Engineer: The target is cytochrome c from Beijerinckiaceae: MKRLAIIFLTAAAAAPALADDVPFAEPFQKANAAPGGLADLMMMTQWRHIKTWYAIKRKNWDLLDYELGKLADTIERAAMLYQNIPVEFIEGAVKPLNAMRKAISEKNIAKVEIGFADLTAACNACHRAAQIGFVTIQTPTSLPFSDQKFLPPQQSVK

The starting design is a 66-residue minibinder: SALEAALIDALKNGNDDDKVDAIRIMIKEIDPKVMAPQLRALAKRMPNDIVVVKGTELYLRLKKSQ

Where do they meet?

Analyst: On a mostly helical patch of the target, where the nonpolar A79, M80, L81, V87, I90 and V94 lie among the charged D73, E76, R77 and E91, beside a loop bearing Y82, Q83 and I85. The binder meets it with helices 2 and 4. All structures and binding outcomes here are computed, not measured.

Engineer: What does L58F do in the binder's helix 4?

Analyst: Computed binding goes down. The leucine rests against target E76, A79, M80 and I90, while the phenylalanine mutant has no reliably predicted pose. The ring may be too bulky for that space, though there are no new contacts to confirm it. The starting design remains the template, the best so far and the basis for the next mutant.

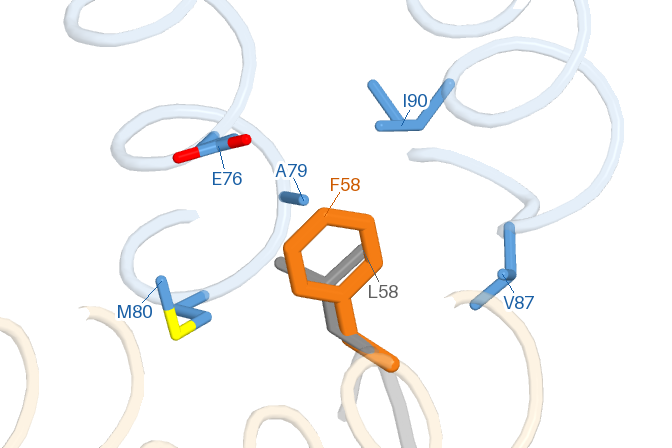
L58F near target E76, A79, M80, V87 and I90, with the old side chain gray, the new one orange and target residues blue. The close-ups each come from a single predicted structure, whose polar contacts are dashed; a bond that most other predictions lack is treated as absent in the text.

Engineer: And R61G, a turn further along?

Analyst: It scores below the template, so R61 stays. The arginine lies against target V87 and E91 and forms a salt bridge with the latter. The mutant cannot be placed with confidence. Glycine removes the side chain and tends to destabilize helices, and either could matter.

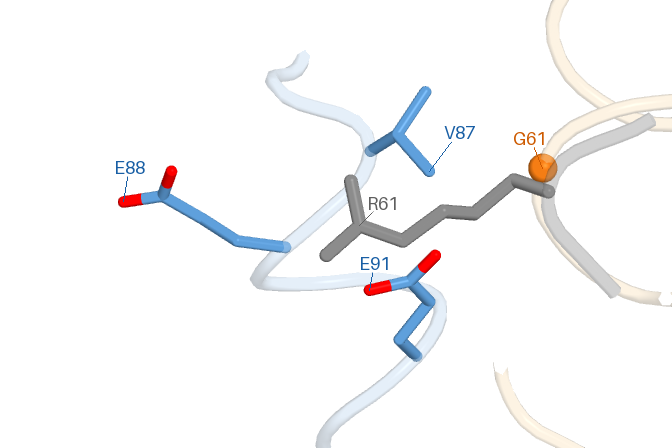
R61G beside target V87, E88 and E91.

Engineer: How about K54R, on the same helix?

Analyst: Predicted binding is stronger, and K54R enters the template. The lysine contacts target M80 and Q83 and hydrogen-bonds to the backbone of I85. Arginine keeps all of that and adds a hydrogen bond to the backbone of target A79. Its branched guanidinium group can reach separate carbonyls at once, which plausibly explains the gain.

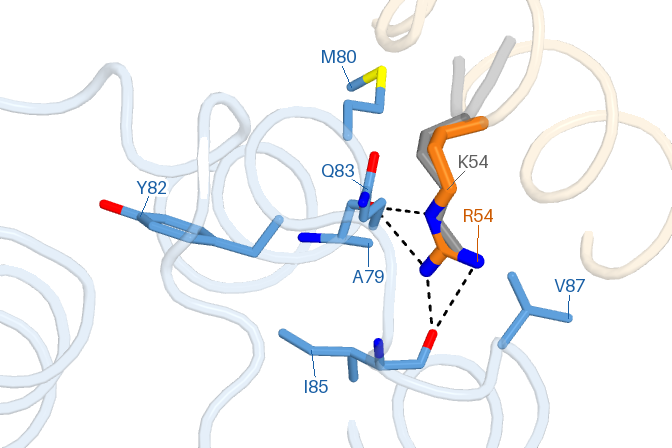
K54R with target A79, M80, Q83 and I85.

Engineer: Over on helix 2, what comes of R24Q?

Analyst: Predicted affinity is higher, so this is carried forward too. In the template, the arginine makes a salt bridge with target D73 but sits near the target's positively charged R77. Glutamine hydrogen-bonds to target E76 and the D73 backbone, and leans on M80. A neutral amide seems to suit a spot with both charges nearby.

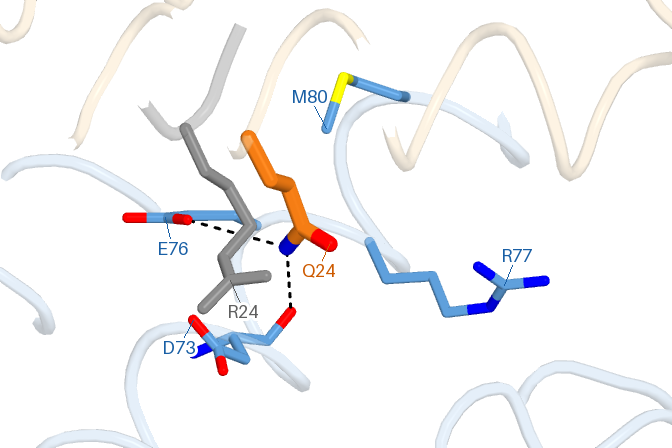
R24Q among target D73, E76, R77 and M80.

Engineer: What happens with I50P, early in helix 4?

Analyst: Computed binding goes up, and the template takes P50. Both side chains touch target Q83, but the binder shifts, and its R54 now also nestles against target A79. Proline is often tolerated at the start of a helix, and the benefit may come from this repositioning.

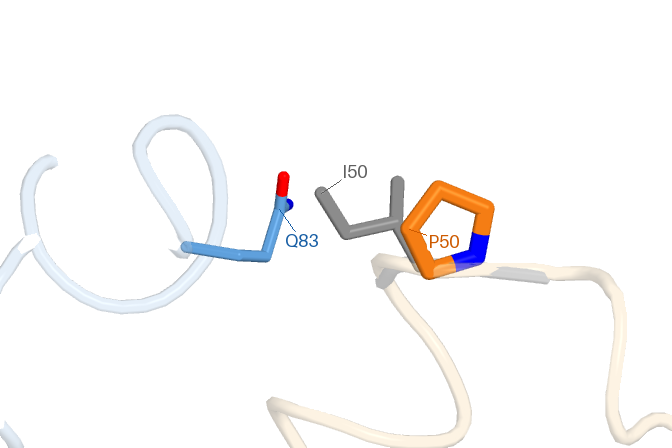
I50P next to target Q83, with the old binder overlaid on the new pose.

Engineer: And P50F at that position?

Analyst: That mutation is predicted to be deleterious, and proline stays. Phenylalanine reaches target L81 and Y82 as well as Q83, but the binder's R54 loses its packing against target A79, M80 and Q83. The ring appears to gain contacts at the expense of a more valuable neighbor.

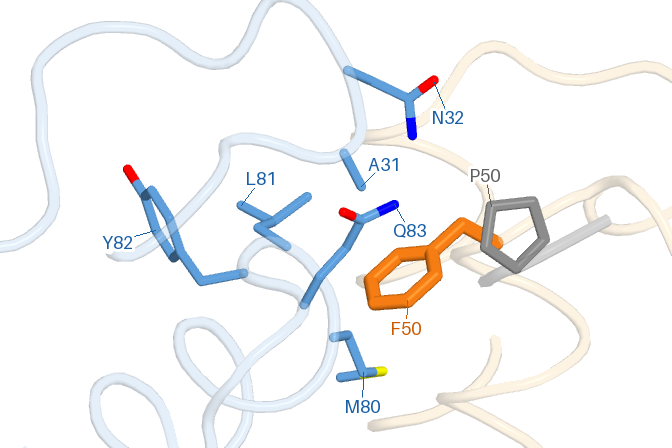
P50F with target M80, L81, Y82 and Q83.

Engineer: What does the charge reversal K28E do in helix 2?

Analyst: Predicted binding is weaker, so K28 is retained. The lysine forms a salt bridge with target D73, whereas glutamate brings a negative charge near that acid. The pose also moves, and binder Q24 loses its hydrogen bond to target E76. Repulsion is a likely cause.

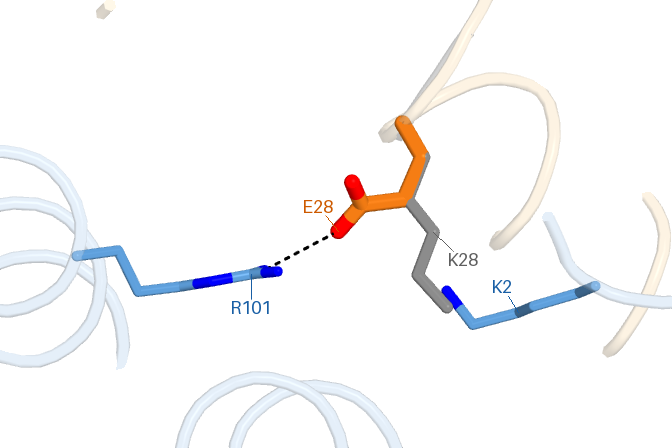
K28E with target K2 and R101, the old binder superimposed on the new pose.

Engineer: How does N48R fare, in a binder loop?

Analyst: It is predicted to be about neutral, and the template keeps N48. Neither residue makes a lasting contact with the target. Binder E57 loses touch with target V87, at no evident cost.

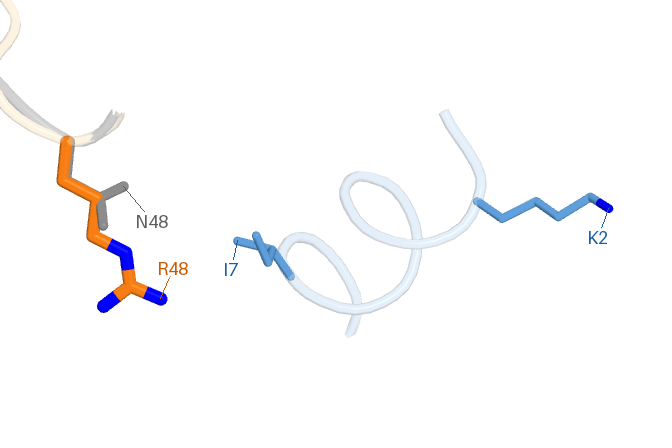
N48R with target K2 and I7.

Engineer: What about D17I, in helix 2?

Analyst: The mutant scores below the template and is set aside. Aspartate forms a salt bridge with target R77, which isoleucine only grazes. Losing the charge pair probably accounts for the drop.

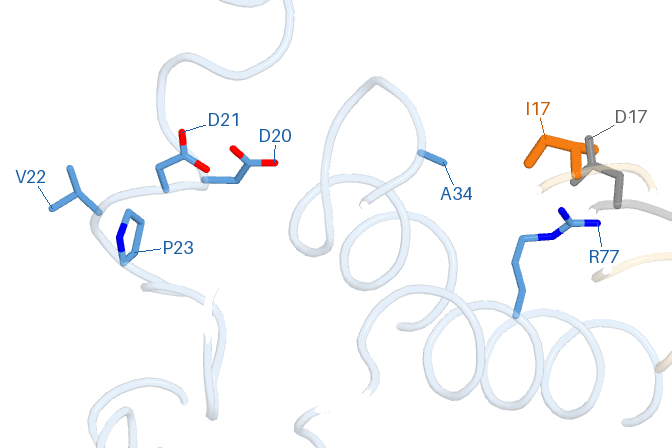
D17I with target R77, A34 and the stretch from D20 to P23.

Engineer: And D17K?

Analyst: Predicted affinity is lower, so D17 stays. Lysine gives up the bridge to target R77 and finds no stable partner. Elsewhere, binder D16 gains a hydrogen bond to target N32, and binder I27 and P50 meet target E76 and F28, respectively. Meanwhile binder V20, P50 and R54 lose their respective packing against target L81, Q83 and M80. Both replacements suggest that the acid matters here.

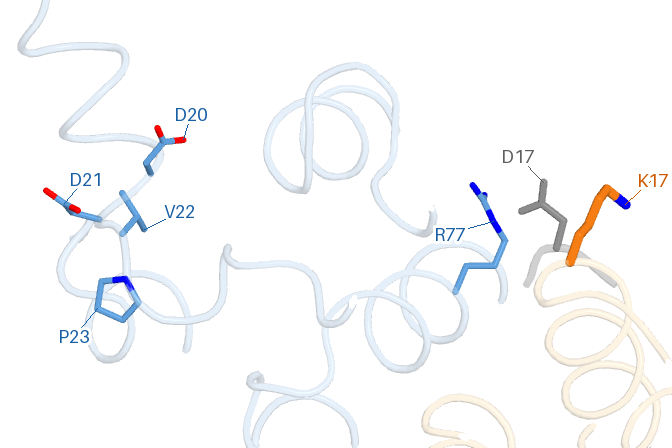
D17K with target R77 and residues D20 through P23.

Engineer: Back on helix 4, what is the effect of R61L?

Analyst: It is predicted to be beneficial, and L61 joins the template. Leucine still lies against target E91, without arginine's salt bridge or its contact with target V87. Binder E57 also leaves V87, while binder D21 gains a salt bridge with target R77. The local contacts don't explain the improvement, though that distant new bridge may contribute.

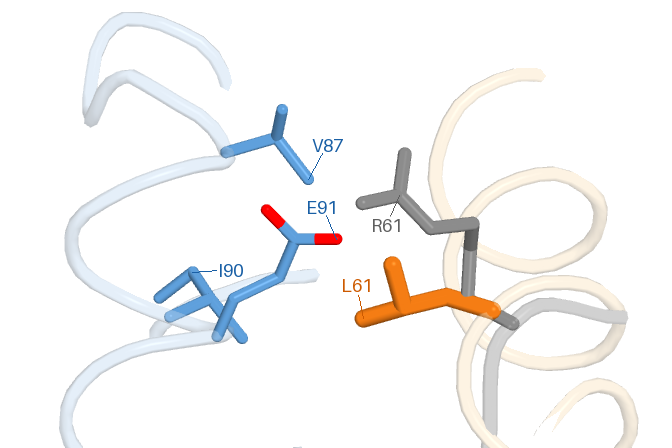
R61L near target V87, I90 and E91, with the old binder laid over the new pose.

Engineer: What does Q24M give in helix 2?

Analyst: Computed binding goes down, and Q24 is kept. Methionine fits against target D73, R77 and M80, but lacks glutamine's hydrogen bonds to target E76 and the D73 backbone. Packing alone apparently cannot replace them.

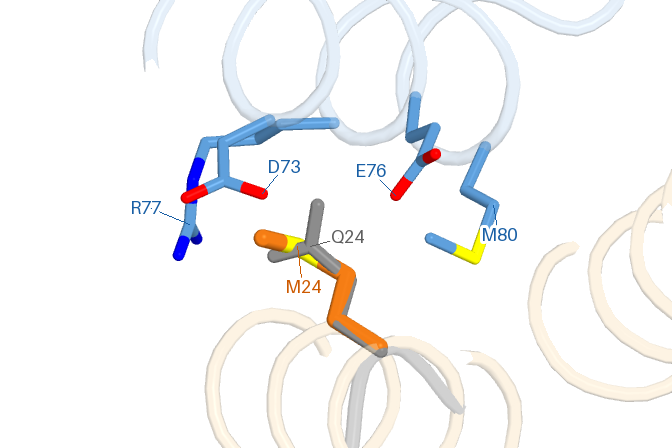
Q24M among target D73, E76, R77 and M80, with the old binder aligned to the new pose.

Engineer: And V52M, in helix 4?

Analyst: It scores about level with the template and is not adopted. Neither valine nor methionine engages the target consistently from this position, which fits the lack of change.

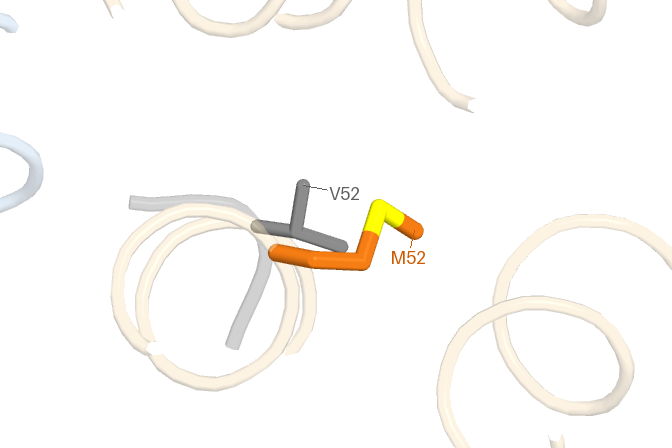
V52M, with no target residue near enough to be drawn.

Engineer: How does Q24R do on the current template?

Analyst: Predicted binding is far weaker, so glutamine stays. Arginine contacts target D73 and E76 and forms a salt bridge with D73, but glutamine's hydrogen bonds and its contact with target M80 are gone. Together with the methionine mutant, this suggests that well-placed hydrogen bonds count for more here than charge or bulk.

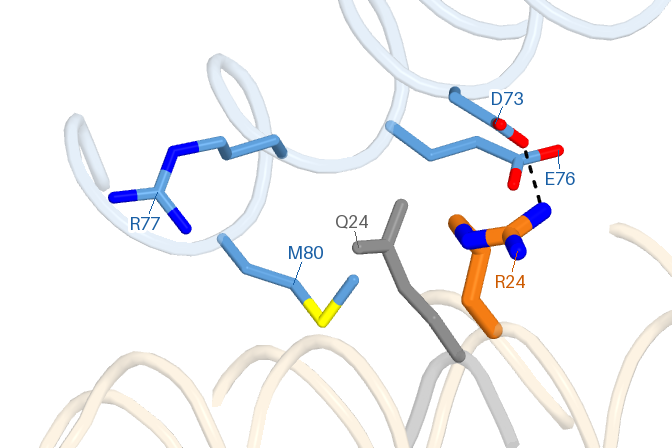
Q24R beside target D73, E76, R77 and M80.

Engineer: What about L61A, in helix 4?

Analyst: Predicted affinity is lower, and the template keeps leucine. Alanine still touches target E91, and binder L58 and L62 gain contacts with target I90 and E91, respectively, so the contacts don't account for the loss. As with glycine earlier, the residue may simply be too small.

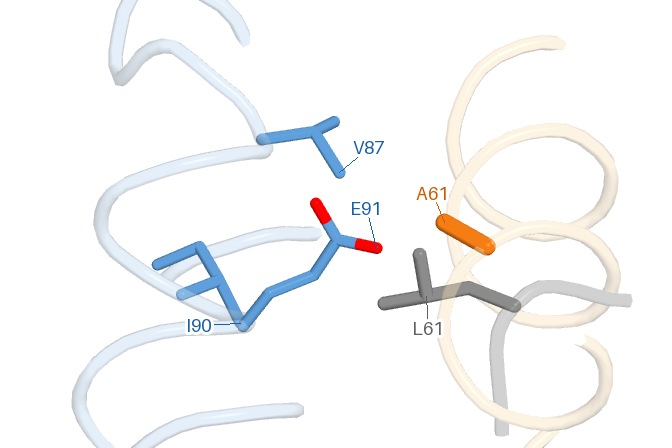
L61A near target V87, I90 and E91.

Engineer: And R54K, on that same helix?

Analyst: It scores below the template, so R54 remains. Lysine holds only the contact with target Q83, losing the packing against target M80 and the hydrogen bonds to the A79 and I85 backbone. That supports the idea that arginine's value lies in spanning those backbone groups.

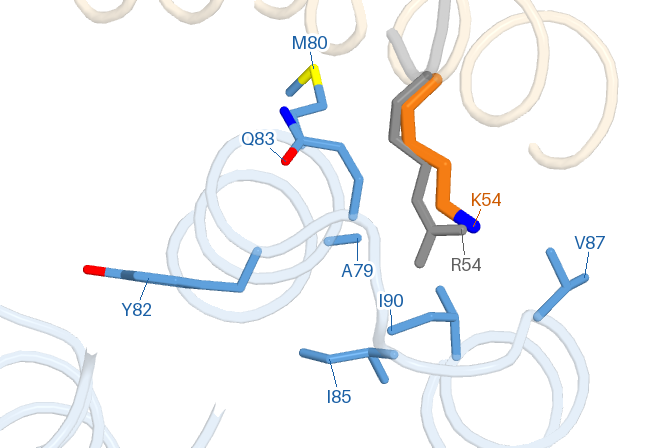
R54K with target A79, M80, Q83 and I85.

Engineer: Which design comes out best overall?

Analyst: The one carrying R24Q/I50P/K54R/R61L. It scores far above the starting design, and its interface is predicted with confidence. Its sequence is: SALEAALIDALKNGNDDDKVDAIQIMIKEIDPKVMAPQLRALAKRMPNDPVVVRGTELYLLLKKSQ

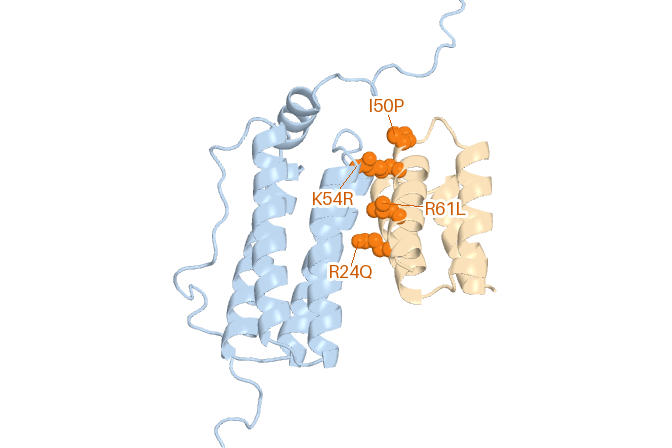
The whole final complex, with the target pale blue, the binder pale orange and the side chains that differ from the start as orange spheres.

Engineer: So what does this target want from a binder?

Analyst: The predictions favor a nonpolar center with matched polar groups around it. On binder helix 2, V20 and I23 cover target M80, acidic D17 and D21 pair with target R77, and basic K28 pairs with target D73. Position 24 does best with glutamine, which hydrogen-bonds to the target without adding charge.

On binder helix 4, they favor a compact proline at 50, arginine at 54 to bridge the target backbone at A79 and I85, leucine at 58 against target A79 and M80, and leucine at 61 against target E91. Binder L62 adds contacts with target E76 and V94, though its role, like those of binder V20, D21 and I23, rests on the modelled structure alone.

They disfavor phenylalanine at 50 or 58, very small residues at 61, lysine at 54, losing the acid at 17, an acid at 28, and methionine or especially arginine at 24.